# Nanobody substitutions against a YolD-like protein

Target, the YolD-like protein from Marininema: MSKTTYELVFDQRLQIRKPLLHVDYEELSLEEQEQFEWLCQEICAEIPPRIQELEAIYMKSFEVLYFAEDDATFFQLTTEMNELSCLIADLNVLFLHIEGKFIQTSVHA

Starting nanobody, numbered sequentially: QVQLVESGGGLVQAGGSLRLACIASGRTSDPKTMAWFRQAPGKEREFVAAIILIAGSTYYGESVKGRFTISRDNAKNTVYLQMNRLKPEDTAVYFCAASTLYLPPGLPPEDYDFWGQGTQVTVSS

Predicted structure:
């Protein structure tokens, strides 16, 4: 099967695009490298707002937990809050991976 | 797997109120986001309201904000849409939708995985 040199894959769980290289970065043409880096910067700009959305849900869930009156509600809340924490953590890892690997070479900050 | 059943549709005079209900059932996982969409004849499905079930966070389409209220019954995975000050323009088939994901507000119908069959709401002038 013929393949592209890179692609963006949408992660349904995280609701974020992820970059995927099919070749080493150095094998991309200069034009491809510029376009790939630009897309990675765009993805990194999308991640903090998504984290903020999930953090808001987490914090509201914590408020509901504080007033929970039965064990079933308590268990459901804590289970889903753990899920939210994992999503937030995975988004932070994704951000750091993209920034450090694909943008670091062109950023002088 | 999630199954959705709507109820509460009907005929009402302008200025009136209706309360729609959507009961979610399933064996493998509970939905995390539930929403109402509506479709008038000859138009595309329009976002009406959504709720994040665990947190109770709510979101509304601009045309219904202040008039409609989405809410939930934690014990039975039932979501309600209280529709007040109804207008003839609110006439549509109302669909309940659900996702097992924490969806951003206002996403198009394509991002929802489970749908009810719809209930007709008709608002006469």
């Amino acid at each position: 099967m013929s393949k592209t040199t890179y692609e963006l894959v949408f992660d349904q769980r995280l609701q974020i695009r992820k970059p995927l290289l099919h070749v080493d970065y150095e094998e991309l043409s200069l034009e491809e490298q510029e376009q790939f880096e630009w897309l990675c910067q765009e993805i990194c700009a999308e991640i903090p707002p998504r984290i903020q959305e999930l953090e808001a849900i987490y914090m509201k869930s914590f408020e509901v937990l504080y007033f929970a009156e039965d064990d079933a509600t308590f268990f459901q809340l804590t289970t889903e809050m753990n899920e939210l924490s994992c999503l937030i953590a995975d988004l932070n890892v994704l951000f750091l991976h993209i920034e450090g690997k694909f943008i670091q070479t062109s950023v002088h900050a | 797997q999630v199954q959705l059943v709507e109820s509460g549709g009907g005929l009402v005079q302008a200025g009136g109120s209706l309360r729609l209900a959507c009961i979610a059932s399933g064996r493998t996982s509970d939905p995390k986001t539930m929403a109402w969409f509506r479709q008038a004849p000859g138009k595309e499905r329009e976002f009406v309201a959504a709720i994040i079930l665990i947190a109770g966070s709510t979101y509304y389409g601009e045309s219904v904000k202040g008039r409609f209220t989405i809410s939930r019954d934690n014990a039975k995975n039932t979501v309600y849409l209280q529709m007040n000050r109804l207008k003839p323009e609110d006439t549509a088939v109302y669909f309940c939708a659900a996702s097992t994901l924490y969806l951003p507000p206002g996403l198009p119908p394509e991002d929802y995985d489970f749908w009810g069959q719809g209930t007709q709401v008709t608002v006469s002038s």

All structures and outcomes here are computed, not measured, and real binding may differ.

## Round 1: I52L and I54F

Is this variant a predicted improvement or regression from the starting design?

Result: A large regression. In the binder's CDR2 loop, Ile52 rests on target Ile57, and Ile54 on target Gln76, Leu77 and Glu80. The variant cannot be placed reliably, perhaps because its reshaped side chains fit these helices poorly.

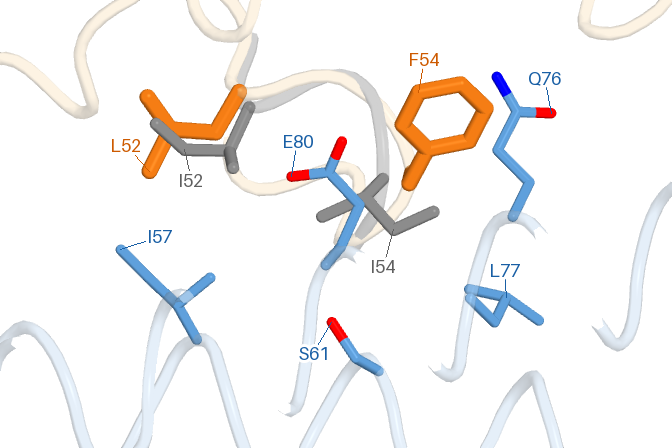
I52L and I54F near target Ile57, Leu77 and Glu80, with old side chains gray, new ones orange and target residues blue. The close-ups each come from a single predicted structure, whose polar contacts are dashed; the text goes by what most predictions agree on, which may be fewer bonds.

## Round 2: I54T, L101M and L107F

Is this variant predicted to bind more poorly than the working design, still the starting sequence?

Result: Yes, far more poorly. No dependable pose emerges. Threonine offers target Leu77 less hydrophobic surface, but the CDR3 changes may matter too: binder Leu101 lies against target Gln12, and Leu107 grazes target Gln15.

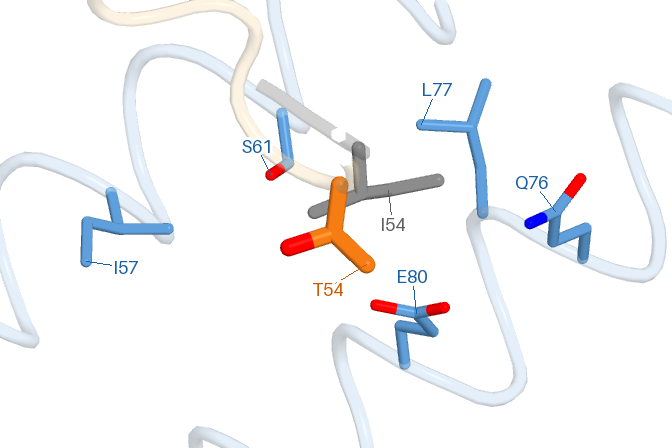
I54T overlaid on the earlier pose, near target Gln76, Leu77 and Glu80.

## Round 3: I52T, Y102K and P105A

Would you expect these substitutions to help engagement?

Result: No, they should greatly hinder it, leaving the pose uncertain. Binder Tyr102 covers target Ile57, Leu84 and Leu87 and hydrogen-bonds to target Glu80. Lysine plausibly suits that hydrophobic patch badly, though the other changes could contribute.

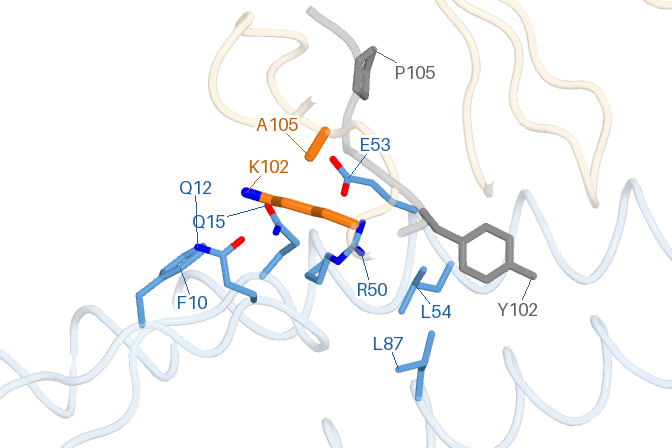
Y102K and P105A overlaid on the earlier pose, near target Arg50, Glu53 and Leu87.

## Round 4: I54Y and A55G

Which is predicted to bind more tightly, this variant or the working design?

Result: The working design, by far. The variant finds no convincing position. Tyrosine may crowd the site of binder Ile54, while glycine removes the methyl group that binder Ala55 sets against target Ile57 and Lys60.

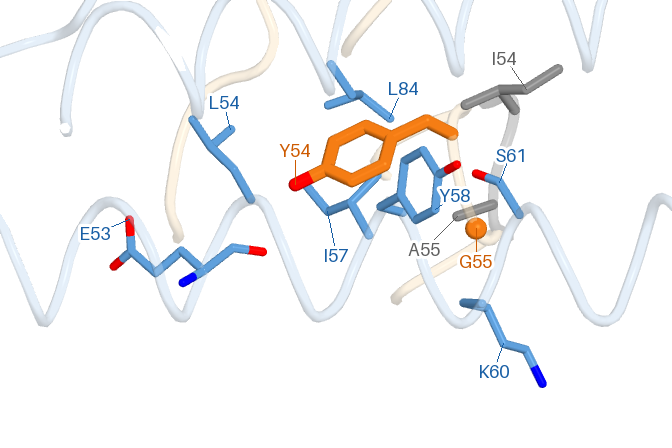
I54Y and A55G overlaid on the earlier pose, near target Ile57, Lys60 and Ser61.

## Round 5: A55G and G106H

Is this pair a predicted improvement or regression?

Result: A regression. Binder Gly55 only skims target Lys60, Ser61 and Val64, and binder Ile54 loses target Gln76. Binder position 106 makes no lasting contact either way, so reduced CDR2 packing is the likelier cause.

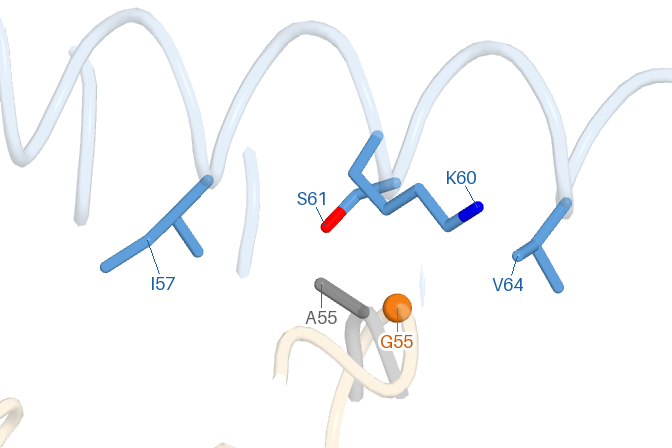
A55G near target Ile57, Lys60, Ser61 and Val64.

## Round 6: S57N

Is S57N a poorer binder in the predictions?

Result: No, a better one, and it becomes the working design. Binder Ser57 only brushes target Lys60. Asparagine's longer amide side chain hydrogen-bonds to the backbone of target Ala56 and nestles against target Ile57 and Lys60, which probably explains the gain. Binder Ala55 also reaches target Ser61.

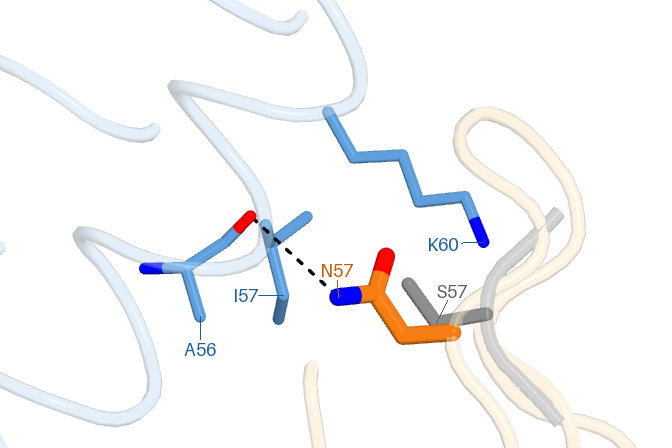
S57N beside target Ala56, Ile57 and Lys60.

## Round 7: Y102F and P104F

Would you expect this pair to help engagement?

Result: No, it should hinder it severely. Without a hydroxyl, binder Phe102 keeps its hydrophobic contacts but loses the hydrogen bond to target Glu80. Binder position 104 stays on target Arg50 while trading target Gln15 for Glu53. These losses may outweigh a new hydrogen bond from binder Asp111 to target Gln12.

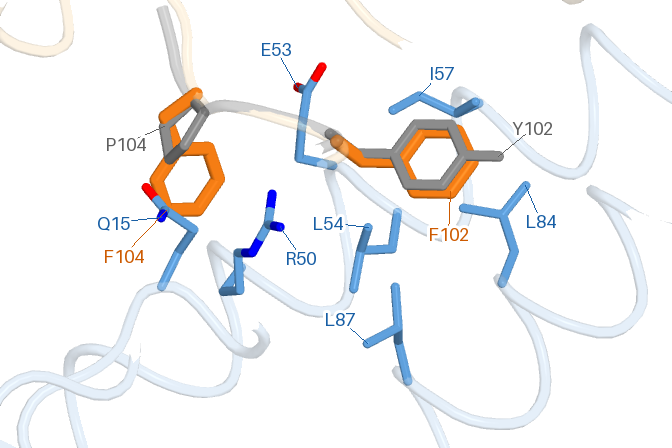
Y102F and P104F near target Arg50, Glu53, Ile57 and Leu84.

## Round 8: P104R and P105H

Which is predicted to bind more tightly, this variant or the working design?

Result: The working design. Binder Arg104 adds hydrogen bonds to target Gln15, but His105, like proline, scarcely meets target Glu53, and binder Asn57 loses its bond to target Ala56. Removing two prolines may loosen the loop.

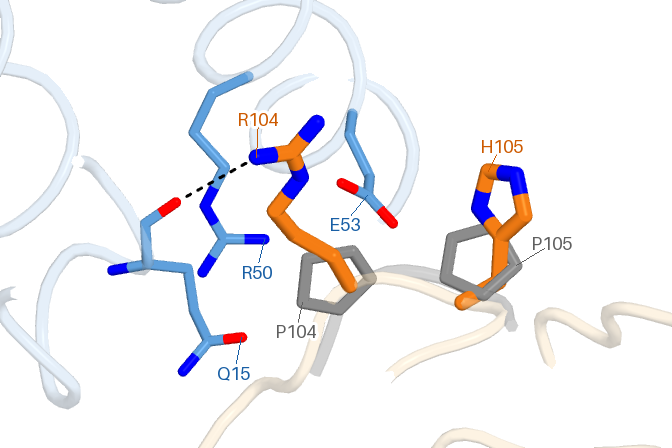
P104R and P105H near target Gln15, Arg50 and Glu53.

## Round 9: K32I, Y102F and P104F

Is this trio a predicted improvement or regression?

Result: A large regression, with no trustworthy pose. Isoleucine cannot form the salt bridge between binder Lys32, in CDR1, and target Glu83. The other two substitutions already fare badly together, so its own cost is unclear.

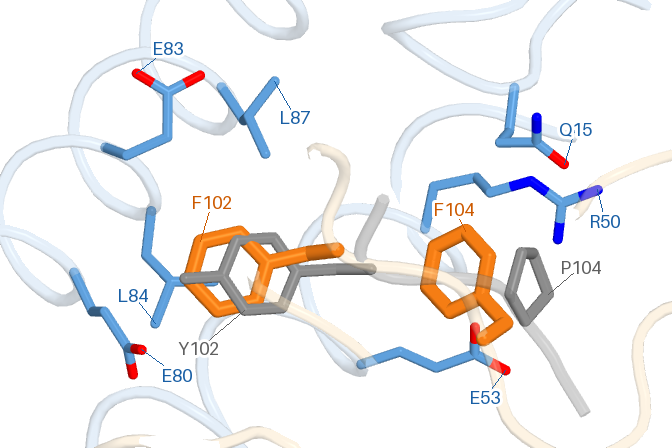
Y102F and P104F near target Arg50, Glu80 and Leu84.

## Round 10: I52L and Y102F

Is this variant predicted to be a poorer binder?

Result: Yes, much poorer, and its placement is unresolved. Binder Ile52 and Tyr102 both touch target Ile57, so altering them together may unsettle that shared patch.

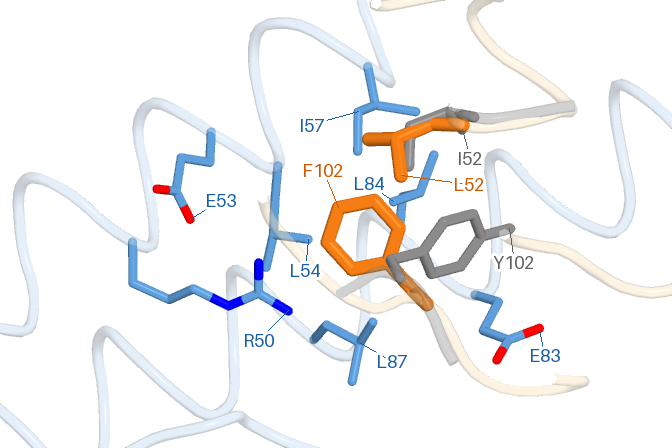
I52L and Y102F overlaid on the earlier pose, near target Ile57, Leu84 and Leu87.

## Round 11: L107N and D111N

Would you expect these substitutions to help engagement?

Result: No, it seems about unchanged, and neither is kept. Binder Asn107 turns a glancing contact with target Gln15 into a hydrogen bond, while position 111 remains peripheral. Losing the bond from binder Asn57 to target Ala56 may offset this.

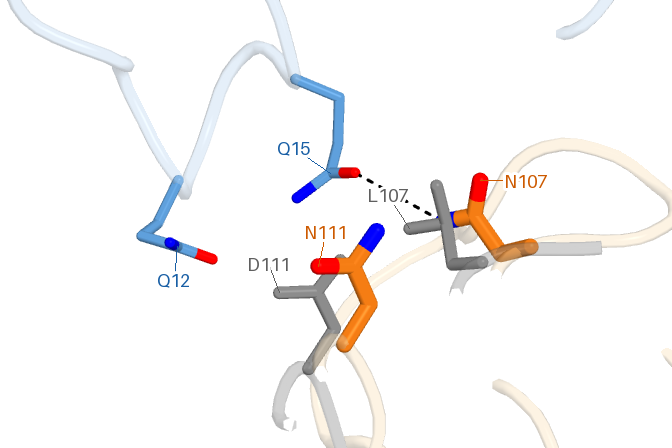
L107N and D111N near target Gln12 and Gln15.

## Round 12: N57S and D111E

Which is predicted to bind more tightly, this variant or the working design?

Result: The working design. Restoring serine gives up the contacts with target Ala56 and Ile57, and binder Glu111 merely grazes target Gln12 and Gln15. The reversal agrees with round 6.

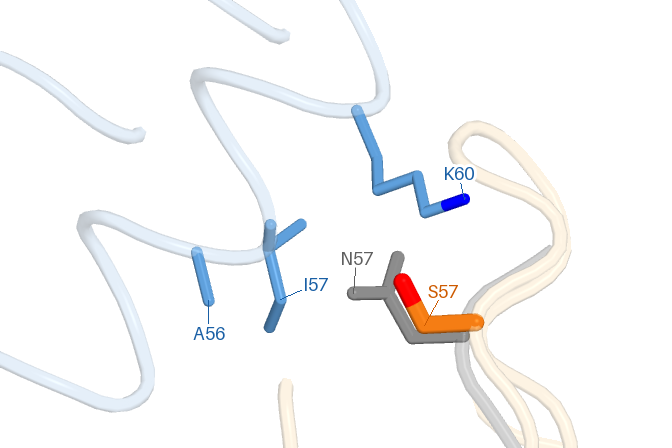
N57S beside target Ala56, Ile57 and Lys60.

## Round 13: I54L, A55Q and P104F

Is this trio a predicted improvement or regression?

Result: An improvement, and all three carry forward. Binder Leu54 preserves isoleucine's contacts, and Phe104 again swaps target Gln15 for Glu53. Binder Gln55 reaches further than alanine, hydrogen-bonding to target Ser61 and Glu80. That bridge is a plausible cause, though no substitution is isolated.

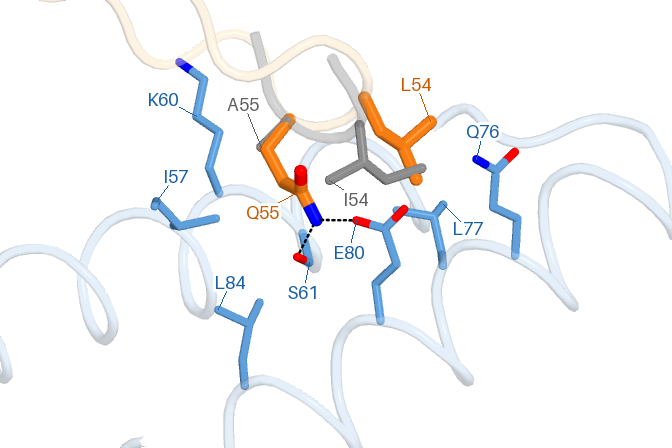
I54L and A55Q near target Ser61, Leu77 and Glu80.

## Round 14: L107R and P108T

Is this variant predicted to be a poorer binder?

Result: No, a better one, so both join the working design. Neither new residue touches the target steadily, and binder Tyr102 even loses its backbone hydrogen bond to target Arg50. The contacts do not explain this gain.

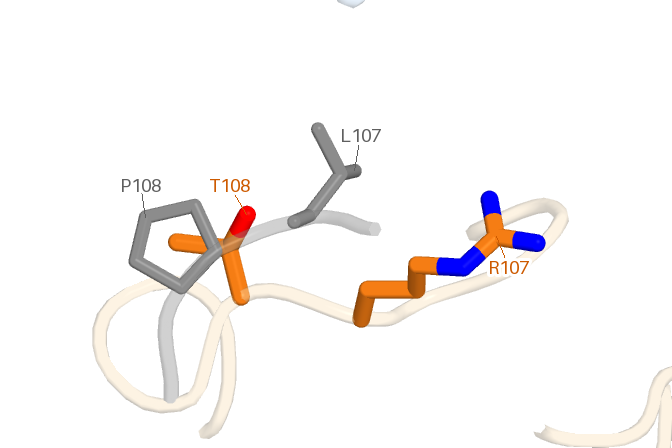
L107R and P108T, with the old binder overlaid on the new pose and no target residue close enough to draw.

## Round 15: Y102F and P105E

Would you expect this pair to help engagement?

Result: Yes, it should, and both are adopted. Binder Phe102 gives up the hydroxyl bond to target Glu80 but regains the backbone bond to target Arg50. Through their backbones, binder Glu105 now bonds to target Glu53 and binder Phe104 to target Gln15. Since Y102F also appears in much poorer variants, its effect probably depends on the surrounding residues.

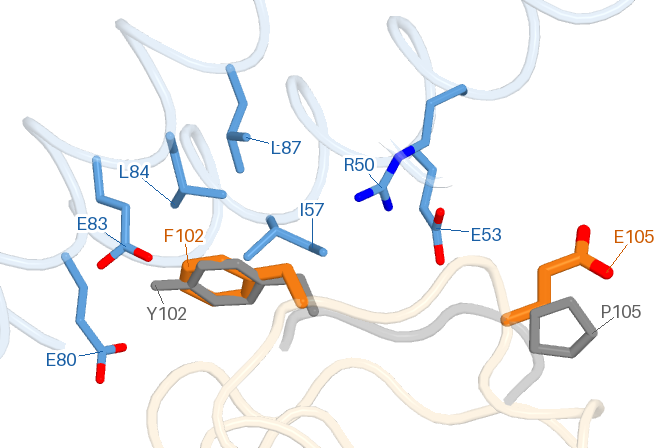
Y102F and P105E near target Arg50, Glu53, Glu80 and Leu84.

## Round 16: N57K

Which is predicted to bind more tightly, N57K or the working design?

Result: The working design. Binder Lys57 touches target Ala56 and Lys60 but leaves target Ile57. Lost packing and repulsion between the lysines could both contribute.

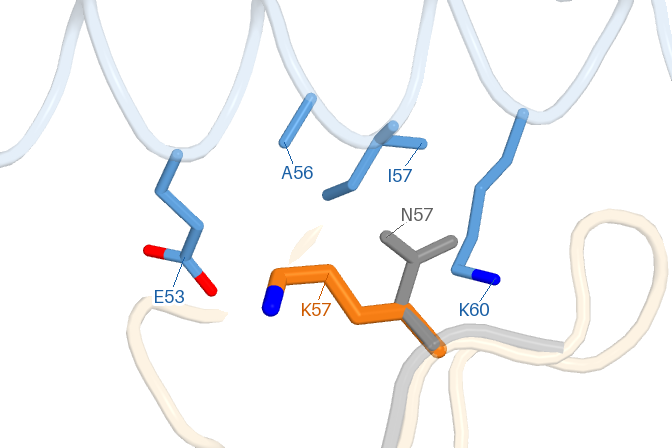
N57K near target Ala56, Ile57 and Lys60.

## Round 17: I52V and Y59P

Is this pair a predicted improvement or regression?

Result: A large regression, without a credible pose. Valine shortens the side chain facing target Ile57. Proline removes binder Tyr59's packing and hydrogen bond with target Glu53, and may distort the backbone.

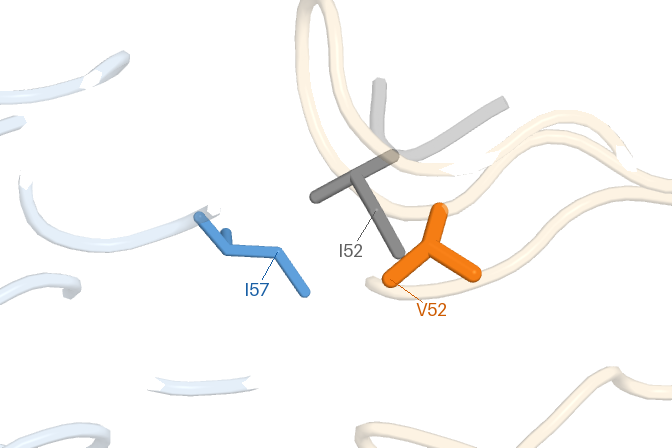
I52V beside target Ile57.

## Round 18: L103I

Is L103I predicted to be a poorer binder?

Result: Yes. Binder Ile103 still meets target Gln15, but binder Phe102 and Phe104 lose their backbone hydrogen bonds, and binder Leu101 leaves target Gln12. Branching nearer the backbone probably shifts the loop.

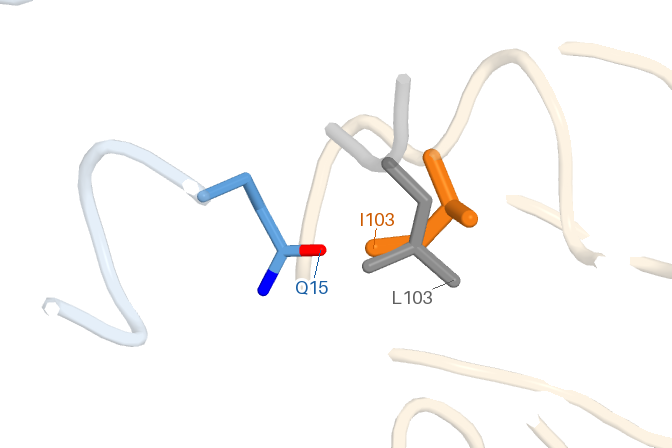
L103I beside target Gln15.

## What the target wants

The best design comes from round 15, with a confidently modelled interface and far better predicted binding than the start. It carries I54L, A55Q, S57N, Y102F, P104F, P105E, L107R and P108T.

Final sequence: QVQLVESGGGLVQAGGSLRLACIASGRTSDPKTMAWFRQAPGKEREFVAAIILLQGNTYYGESVKGRFTISRDNAKNTVYLQMNRLKPEDTAVYFCAASTLFLFEGRTPEDYDFWGQGTQVTVSS

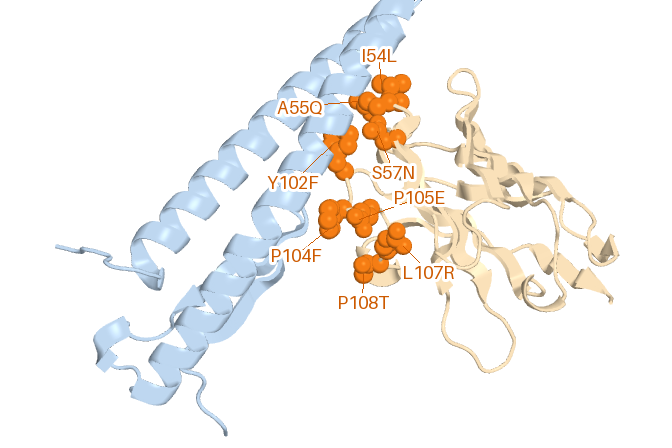
The final complex, with the target pale blue, the binder pale orange and changed side chains as orange spheres.

In the binder's CDR2, the predictions favor aliphatic side chains at 52 and 54 against target Ile57 and Leu77. They also favor neutral amides: Gln55 bridging target Ser61 and Glu80, and Asn57 against target Ile57 and Lys60. Binder Lys32 and Tyr59 supply polar partners for target Glu83 and Glu53.

In CDR3, they favor an aromatic ring at 102 over target Ile57 and Leu84, leucine at 103, and Phe104 against target Arg50, with a backbone able to form hydrogen bonds. Binder Arg107 and Thr108 are favored together without lasting target contact.

They disfavor serine or lysine at binder position 57 and isoleucine at 103. Replacing Ile52, or placing an aromatic or threonine at 54, glycine at 55, proline at 59 or lysine at 102, also looks risky, although these appear only alongside other substitutions.